Client: The target is a bacterial GIY-YIG domain-containing protein: MGLLDEILKICLTITETDSASLKSAYIDKKAPSGPGVYKIFYKGQLMKVGKAEDGLRKRFSDYYRGPAVGTARLKYITSSNRDDVSVFWQKCPASEARKIETMWYDQARKKGEALPWSDRR

The starting minibinder is: SSEAAAKALVELFRGLLKDGEYDLLRKQGKAVVEKYKGKEDAKPDVDLFLKINDDVYEEWKAAQ

A model of the two together, with the target as the first chain:
Amino acid sequence: MGLLDEILKICLTITETDSASLKSAYIDKKAPSGPGVYKIFYKGQLMKVGKAEDGLRKRFSDYYRGPAVGTARLKYITSSNRDDVSVFWQKCPASEARKIETMWYDQARKKGEALPWSDRR
Amino acid sequence: SSEAAAKALVELFRGLLKDGEYDLLRKQGKAVVEKYKGKEDAKPDVDLFLKINDDVYEEWKAAQ
């Protein structure tokens, strides 16, 4: 495996992953509209690992706009704290999202992350 | 292979520009430079990468 192959892998990763404030992910359309997996951070602490089979931007829109929408486990993000929320995501096909979400969740738990905003499954 | 990787980079960058992802193209250049900063053994491959990145951008810019 040559070094240029390693460089290609870095570029593919950068193309598929990114991060932004929750506000910018939704309002500035930094998050893509396609499916993927994501991490939610509050004031720098990892709070949740999730998947968005119906779309990353749609999921972040639901979280930003508030708990009145039937989105799972949004009670923790409110109009008073949402500007301290940031997200990290990875684009992936919807068929892969559950597997990658489980892997990210397990990795976080092995590192001792409490994940206070995640439900059990 | 080195030739296959170079072709894949060209196609990736062309795709990014077609989709209007100019900031991503620039971000890739900066990330590679930073990752291999001070690594002399990597210089020829990093230089080739940067040339590809710049050439594809200039090609696209000229076509506008």

Consultant: All structures and outcomes here are predictions, not measurements, and real binding may differ.

Client: What does binder mutation L24->Q, in helix 2, do in the first round?

Consultant: It is predicted to be beneficial. Leucine rests against target I14, whereas glutamine hydrogen-bonds to that residue's backbone, which probably welcomes a polar partner. Binder K27 also leaves I14 and forms a salt bridge with target E16. This design becomes the template, the running best on which mutations are made.

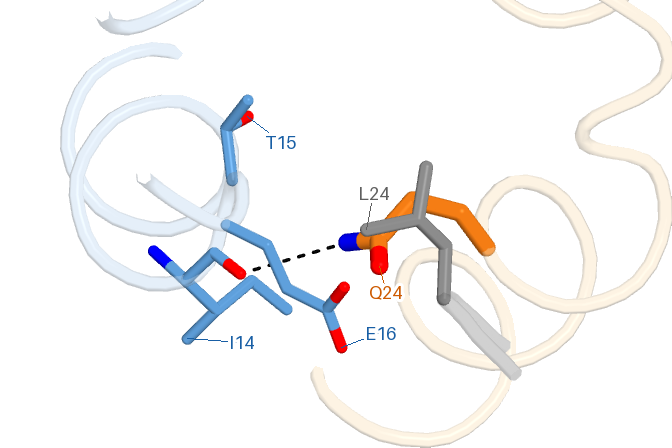
L24->Q beside target I14, T15 and E16, with the old side chain gray, the new one orange and target residues blue. The close-ups each come from a single predicted structure, whose polar contacts are dashed; some don't hold up in repeat predictions, and the text doesn't count them.

Client: How about D45->T in helix 3?

Consultant: That is predicted to be highly damaging. The aspartate lies against target L3, and with threonine the binder has no reliable placement. A branch so near the backbone may suit the helix poorly.

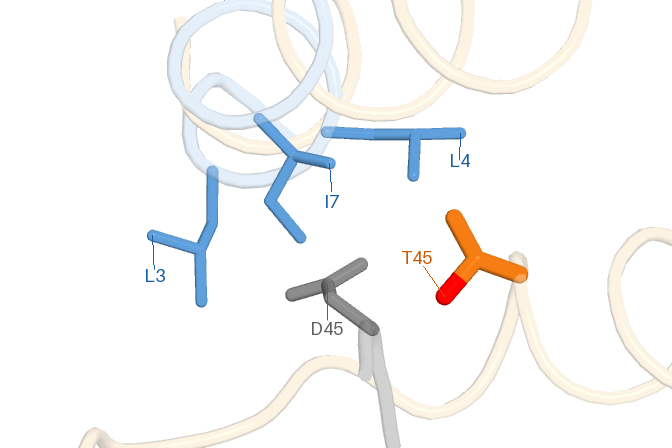
D45->T overlaid on the template's pose, near target L3, L4 and I7.

Client: And L25->F in helix 2?

Consultant: It is far inferior by the score. Binder L25 has no lasting contact with the target, yet phenylalanine leaves the docking uncertain. The contacts do not explain this.

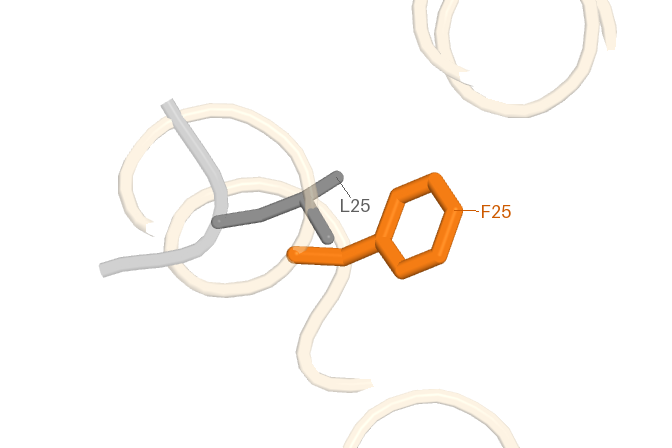
L25->F on the template's pose, with no target residue close enough to draw.

Client: What happens with L9->D, L16->A and D19->L together in helix 1?

Consultant: The modelled interface deteriorates sharply, and no dependable arrangement remains. In the template, binder L9 nestles among target L4, L8 and C11, while binder L16 leans on target K91. Binder D19 touches target P32 and pairs with the charge of K91. Burying a carboxylate, shrinking a leucine or losing the salt bridge could each hurt, but this round cannot separate them.

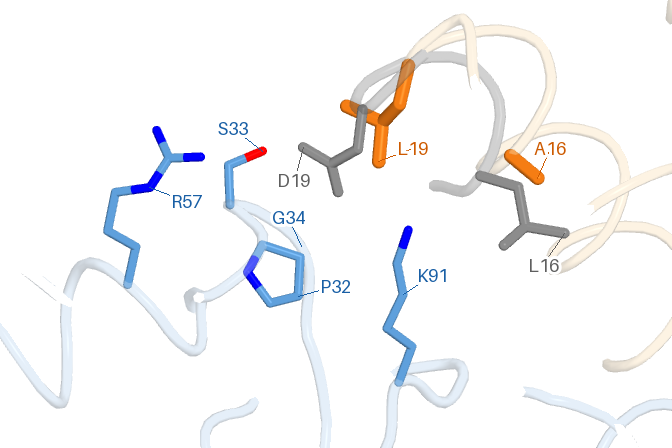
D19->L and L16->A on the template's pose, with target P32, S33, R57 and K91.

Client: What of L12->N in helix 1, with K27->A and Y36->K in helix 2?

Consultant: The set is predicted to be strongly deleterious. Binder L12 normally meets target L12 and P93, binder K27 pairs with target E16, and binder Y36 covers target L3, I7 and I10. The variant cannot be placed with confidence, perhaps because it gives up both nonpolar packing and a charge pair.

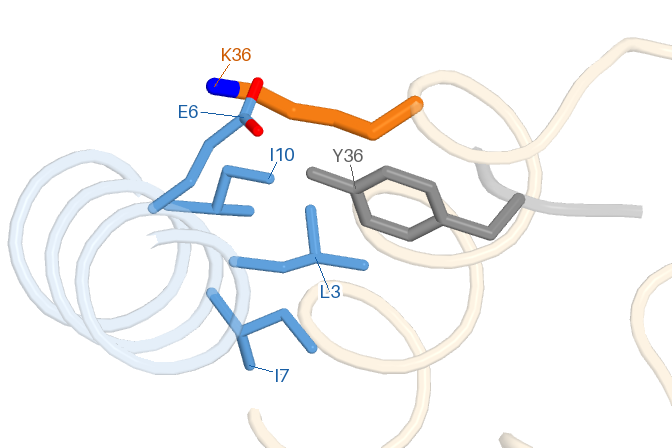
Y36->K on the template's pose, facing target L3, E6, I7 and I10.

Client: How does L9->H fare alone?

Consultant: It is predicted to weaken binding greatly. Leucine's fit against target L4, L8 and C11 gives way to an unsettled complex. Histidine is more polar and less pliable, so this patch seems to prefer an aliphatic side chain, consistent with the round containing L9->D.

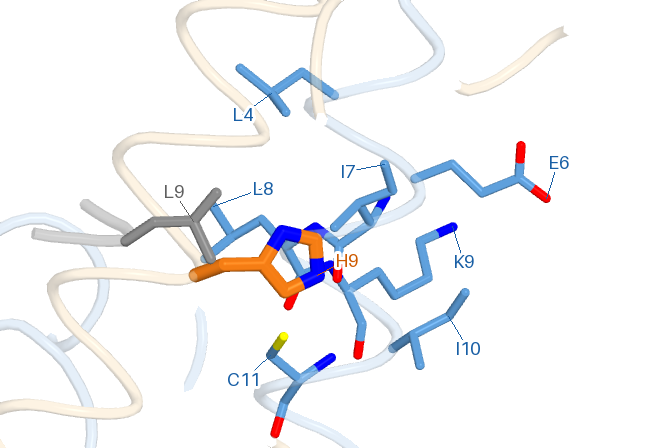
L9->H on the template's pose, among target L4, I7, L8 and C11.

Client: And S2->E, at the start of helix 1?

Consultant: By the score, it is much inferior. Serine only grazes target L4 and D5, but with glutamate the binder's position becomes doubtful. Repulsion from D5 is plausible, though such light contact hardly explains so large an effect.

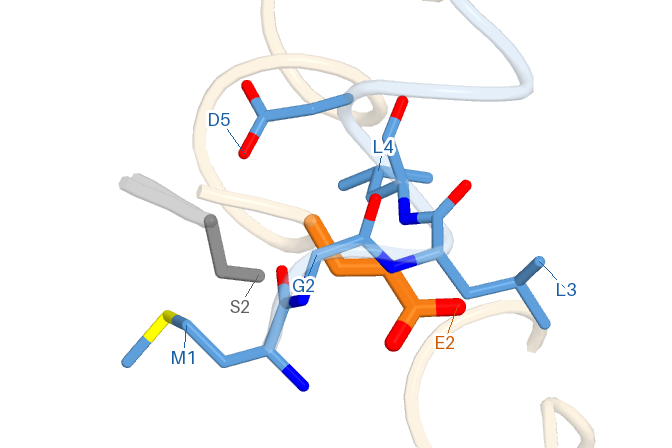
S2->E on the template's pose, near target residues M1 through D5.

Client: What does E21->D do in the loop after helix 1?

Consultant: It is predicted to be very damaging. Glutamate makes a salt bridge with target K91, and the aspartate variant lacks a trustworthy pose. The charge is unchanged, so the shorter reach or a different loop shape may be responsible.

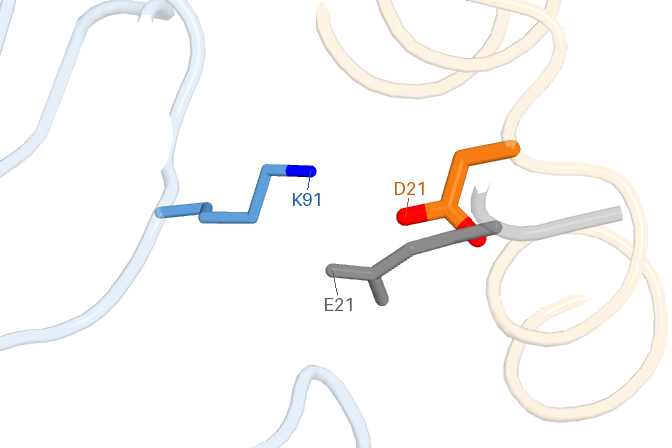
E21->D on the template's pose, beside target K91.

Client: What about G15->E in helix 1?

Consultant: The modelled interface deteriorates severely. Glycine just brushes target K91, and although glutamate might seem a natural partner for lysine, no clear docking emerges. There may be too little room for a side chain.

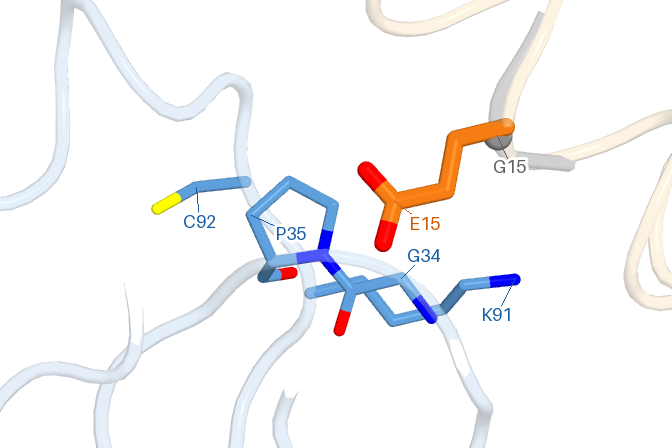
G15->E on the template's pose, with target G34, P35, K91 and C92.

Client: Suppose K18->Y in helix 1 comes with Q24->I and Y36->W?

Consultant: Together they are predicted to be highly deleterious. Beforehand, binder K18 skims target S33, binder Q24 bonds to the target I14 backbone, and binder Y36 lies over target L3, I7 and I10. Afterwards the placement is unreliable. Isoleucine's side chain cannot make that hydrogen bond and tryptophan may crowd its neighbours, but neither can be singled out.

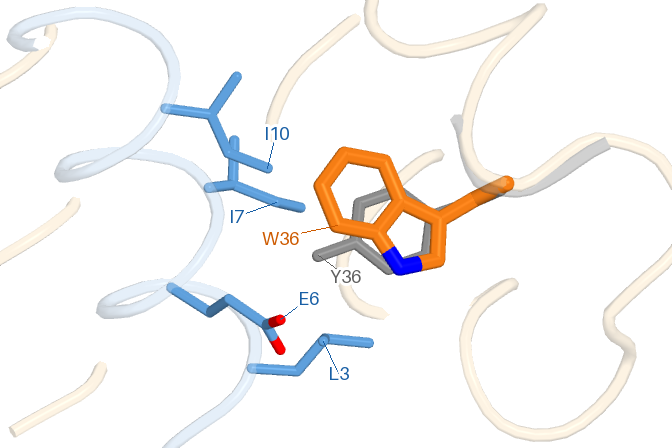
Y36->W on the template's pose, against target L3, E6, I7 and I10.

Client: And the combination of S2->M, L16->D and D45->M?

Consultant: It is predicted to weaken binding drastically, leaving no well-defined complex. The original residues sit lightly by target L4 and D5, against target K91, and against target L3, respectively. Replacing binder L16 with a short, charged side chain could disturb packing, although either methionine may contribute.

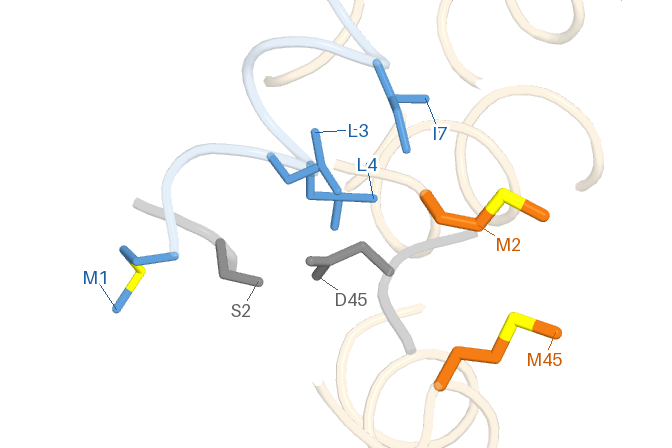
D45->M and S2->M on the template's pose, near target M1, L3, L4 and I7.

Client: How does D45->V do by itself?

Consultant: It is far inferior by the score. A nonpolar residue looks suitable next to target L3, which the aspartate touches, yet the docking becomes uncertain. Threonine, methionine and valine all remove the charge, so that may matter more than branching, though the contacts do not show why.

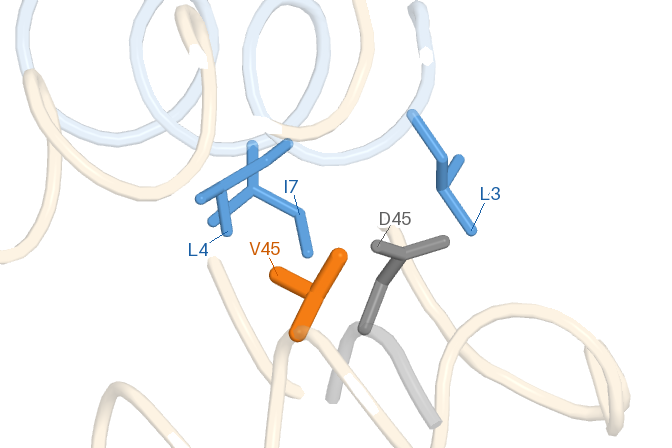
D45->V on the template's pose, beside target L3, L4 and I7.

Client: What follows from A6->I in helix 1?

Consultant: It is predicted to be severely damaging. Alanine scarcely reaches target L4, and isoleucine yields no convincing pose. Its bulk or lower helix propensity might disrupt the fit.

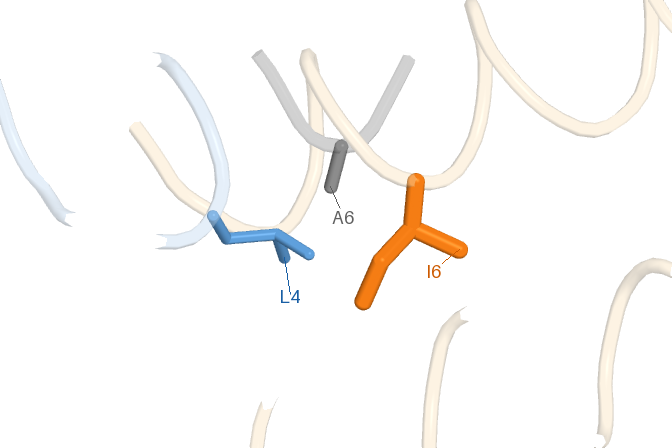
A6->I next to target L4.

Client: What about V10->T in helix 1, along with E21->R and Y36->F?

Consultant: The modelled interface improves, and all three enter the template. Binder position 10 has no steady target contact either way. Binder R21 gives up glutamate's salt bridge to target K91, instead hydrogen-bonding to the backbones of target T15 and K30 and resting on P32, despite the like charge of target R57 nearby. Binder F36 keeps tyrosine's packing with target L3, I7 and I10 and adds E6.

Elsewhere, binder D19 gains a salt bridge and a backbone hydrogen bond with target R57, and binder L12 reaches target T15, while binder A8, E11 and L12 leave target P93. The new polar network is a plausible cause, but no mutation is isolated.

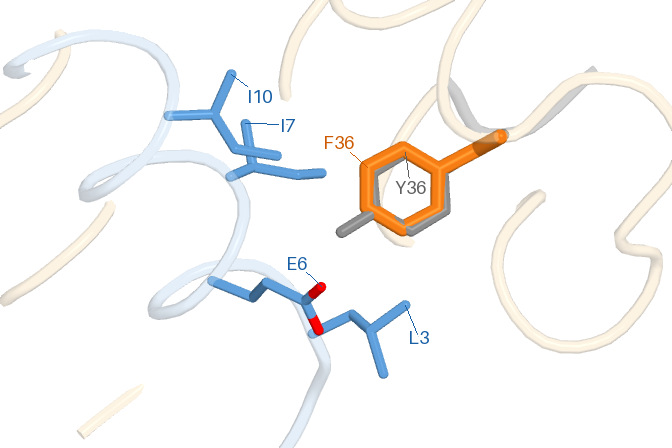
Y36->F with target L3, E6, I7 and I10, the old binder laid onto the new pose.

Client: And D19->Y, at the end of helix 1?

Consultant: This is predicted to be strongly deleterious. Aspartate hydrogen-bonds to the side chain and backbone of target S33 and holds target R57, whereas tyrosine finds no stable partner. Binder R21 also moves from target P32 and R57 to pair with target D18, which binder K27 loses. A compact carboxylate seems to anchor this edge.

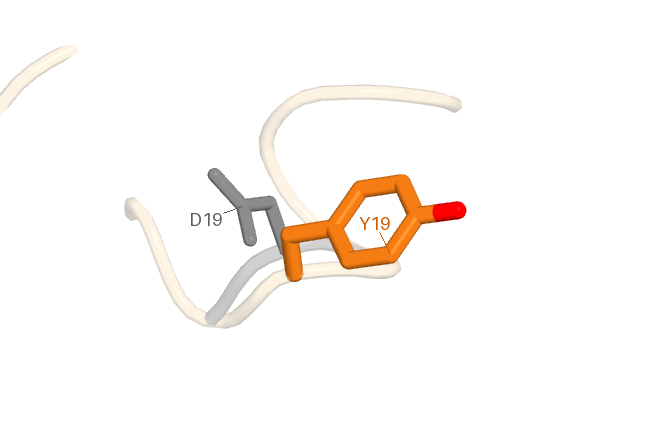
D19->Y, the old binder laid onto the new pose, with no target residue close enough to draw.

Client: What does Q24->S do?

Consultant: It is predicted to be advantageous and is carried forward. Serine loses the hydrogen bond to the target I14 backbone and only brushes I14 and T15. However, binder F13 now meets target C11, and binder D23 settles against target K30, albeit near the like-charged target D28. A smaller residue may let its neighbours seat better, and glutamine's bond appears dispensable.

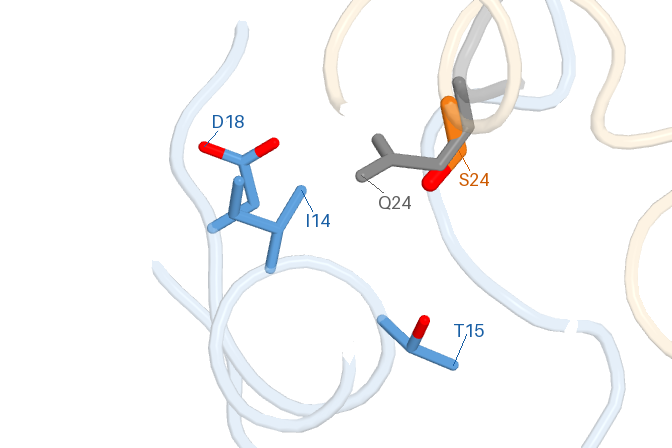
Q24->S near target I14, T15 and D18.

Client: Which design is best overall?

Consultant: The one carrying V10->T, E21->R, L24->S and Y36->F. It is far superior to the start by the score, and its interface is confidently predicted: SSEAAAKALTELFRGLLKDGRYDSLRKQGKAVVEKFKGKEDAKPDVDLFLKINDDVYEEWKAAQ

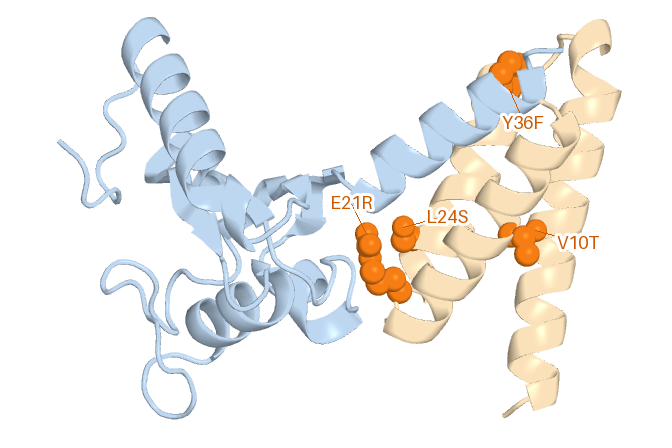
The final complex, with the target pale blue, the binder pale orange and side chains that differ from the start as orange spheres.

Client: So what does this target want from a binder?

Consultant: The predictions favor a largely nonpolar face against the target helix running from L3 to T15. Binder A5, A8, L9, L12, F13, L16, V32, F36, L48 and F49 supply it, with the clearest evidence for leucine at 9. Binder Q28 adds hydrogen bonds to target T15 and the C11 backbone, and binder K27 pairs with target D18, though neither is tested alone.

At the rim, they favor aspartate at binder position 19 for target S33 and R57, a small polar residue at 24, and aspartate kept at 45. Arginine at 21, reaching the target backbone, and phenylalanine at 36 are supported only as a set with threonine at 10.

They disfavor polar or charged replacements in the binder's nonpolar face, glutamate at 2 or 15, aspartate at 21, and added bulk at 6 or 25. Even positions that hardly touch this target cannot be assumed free to change.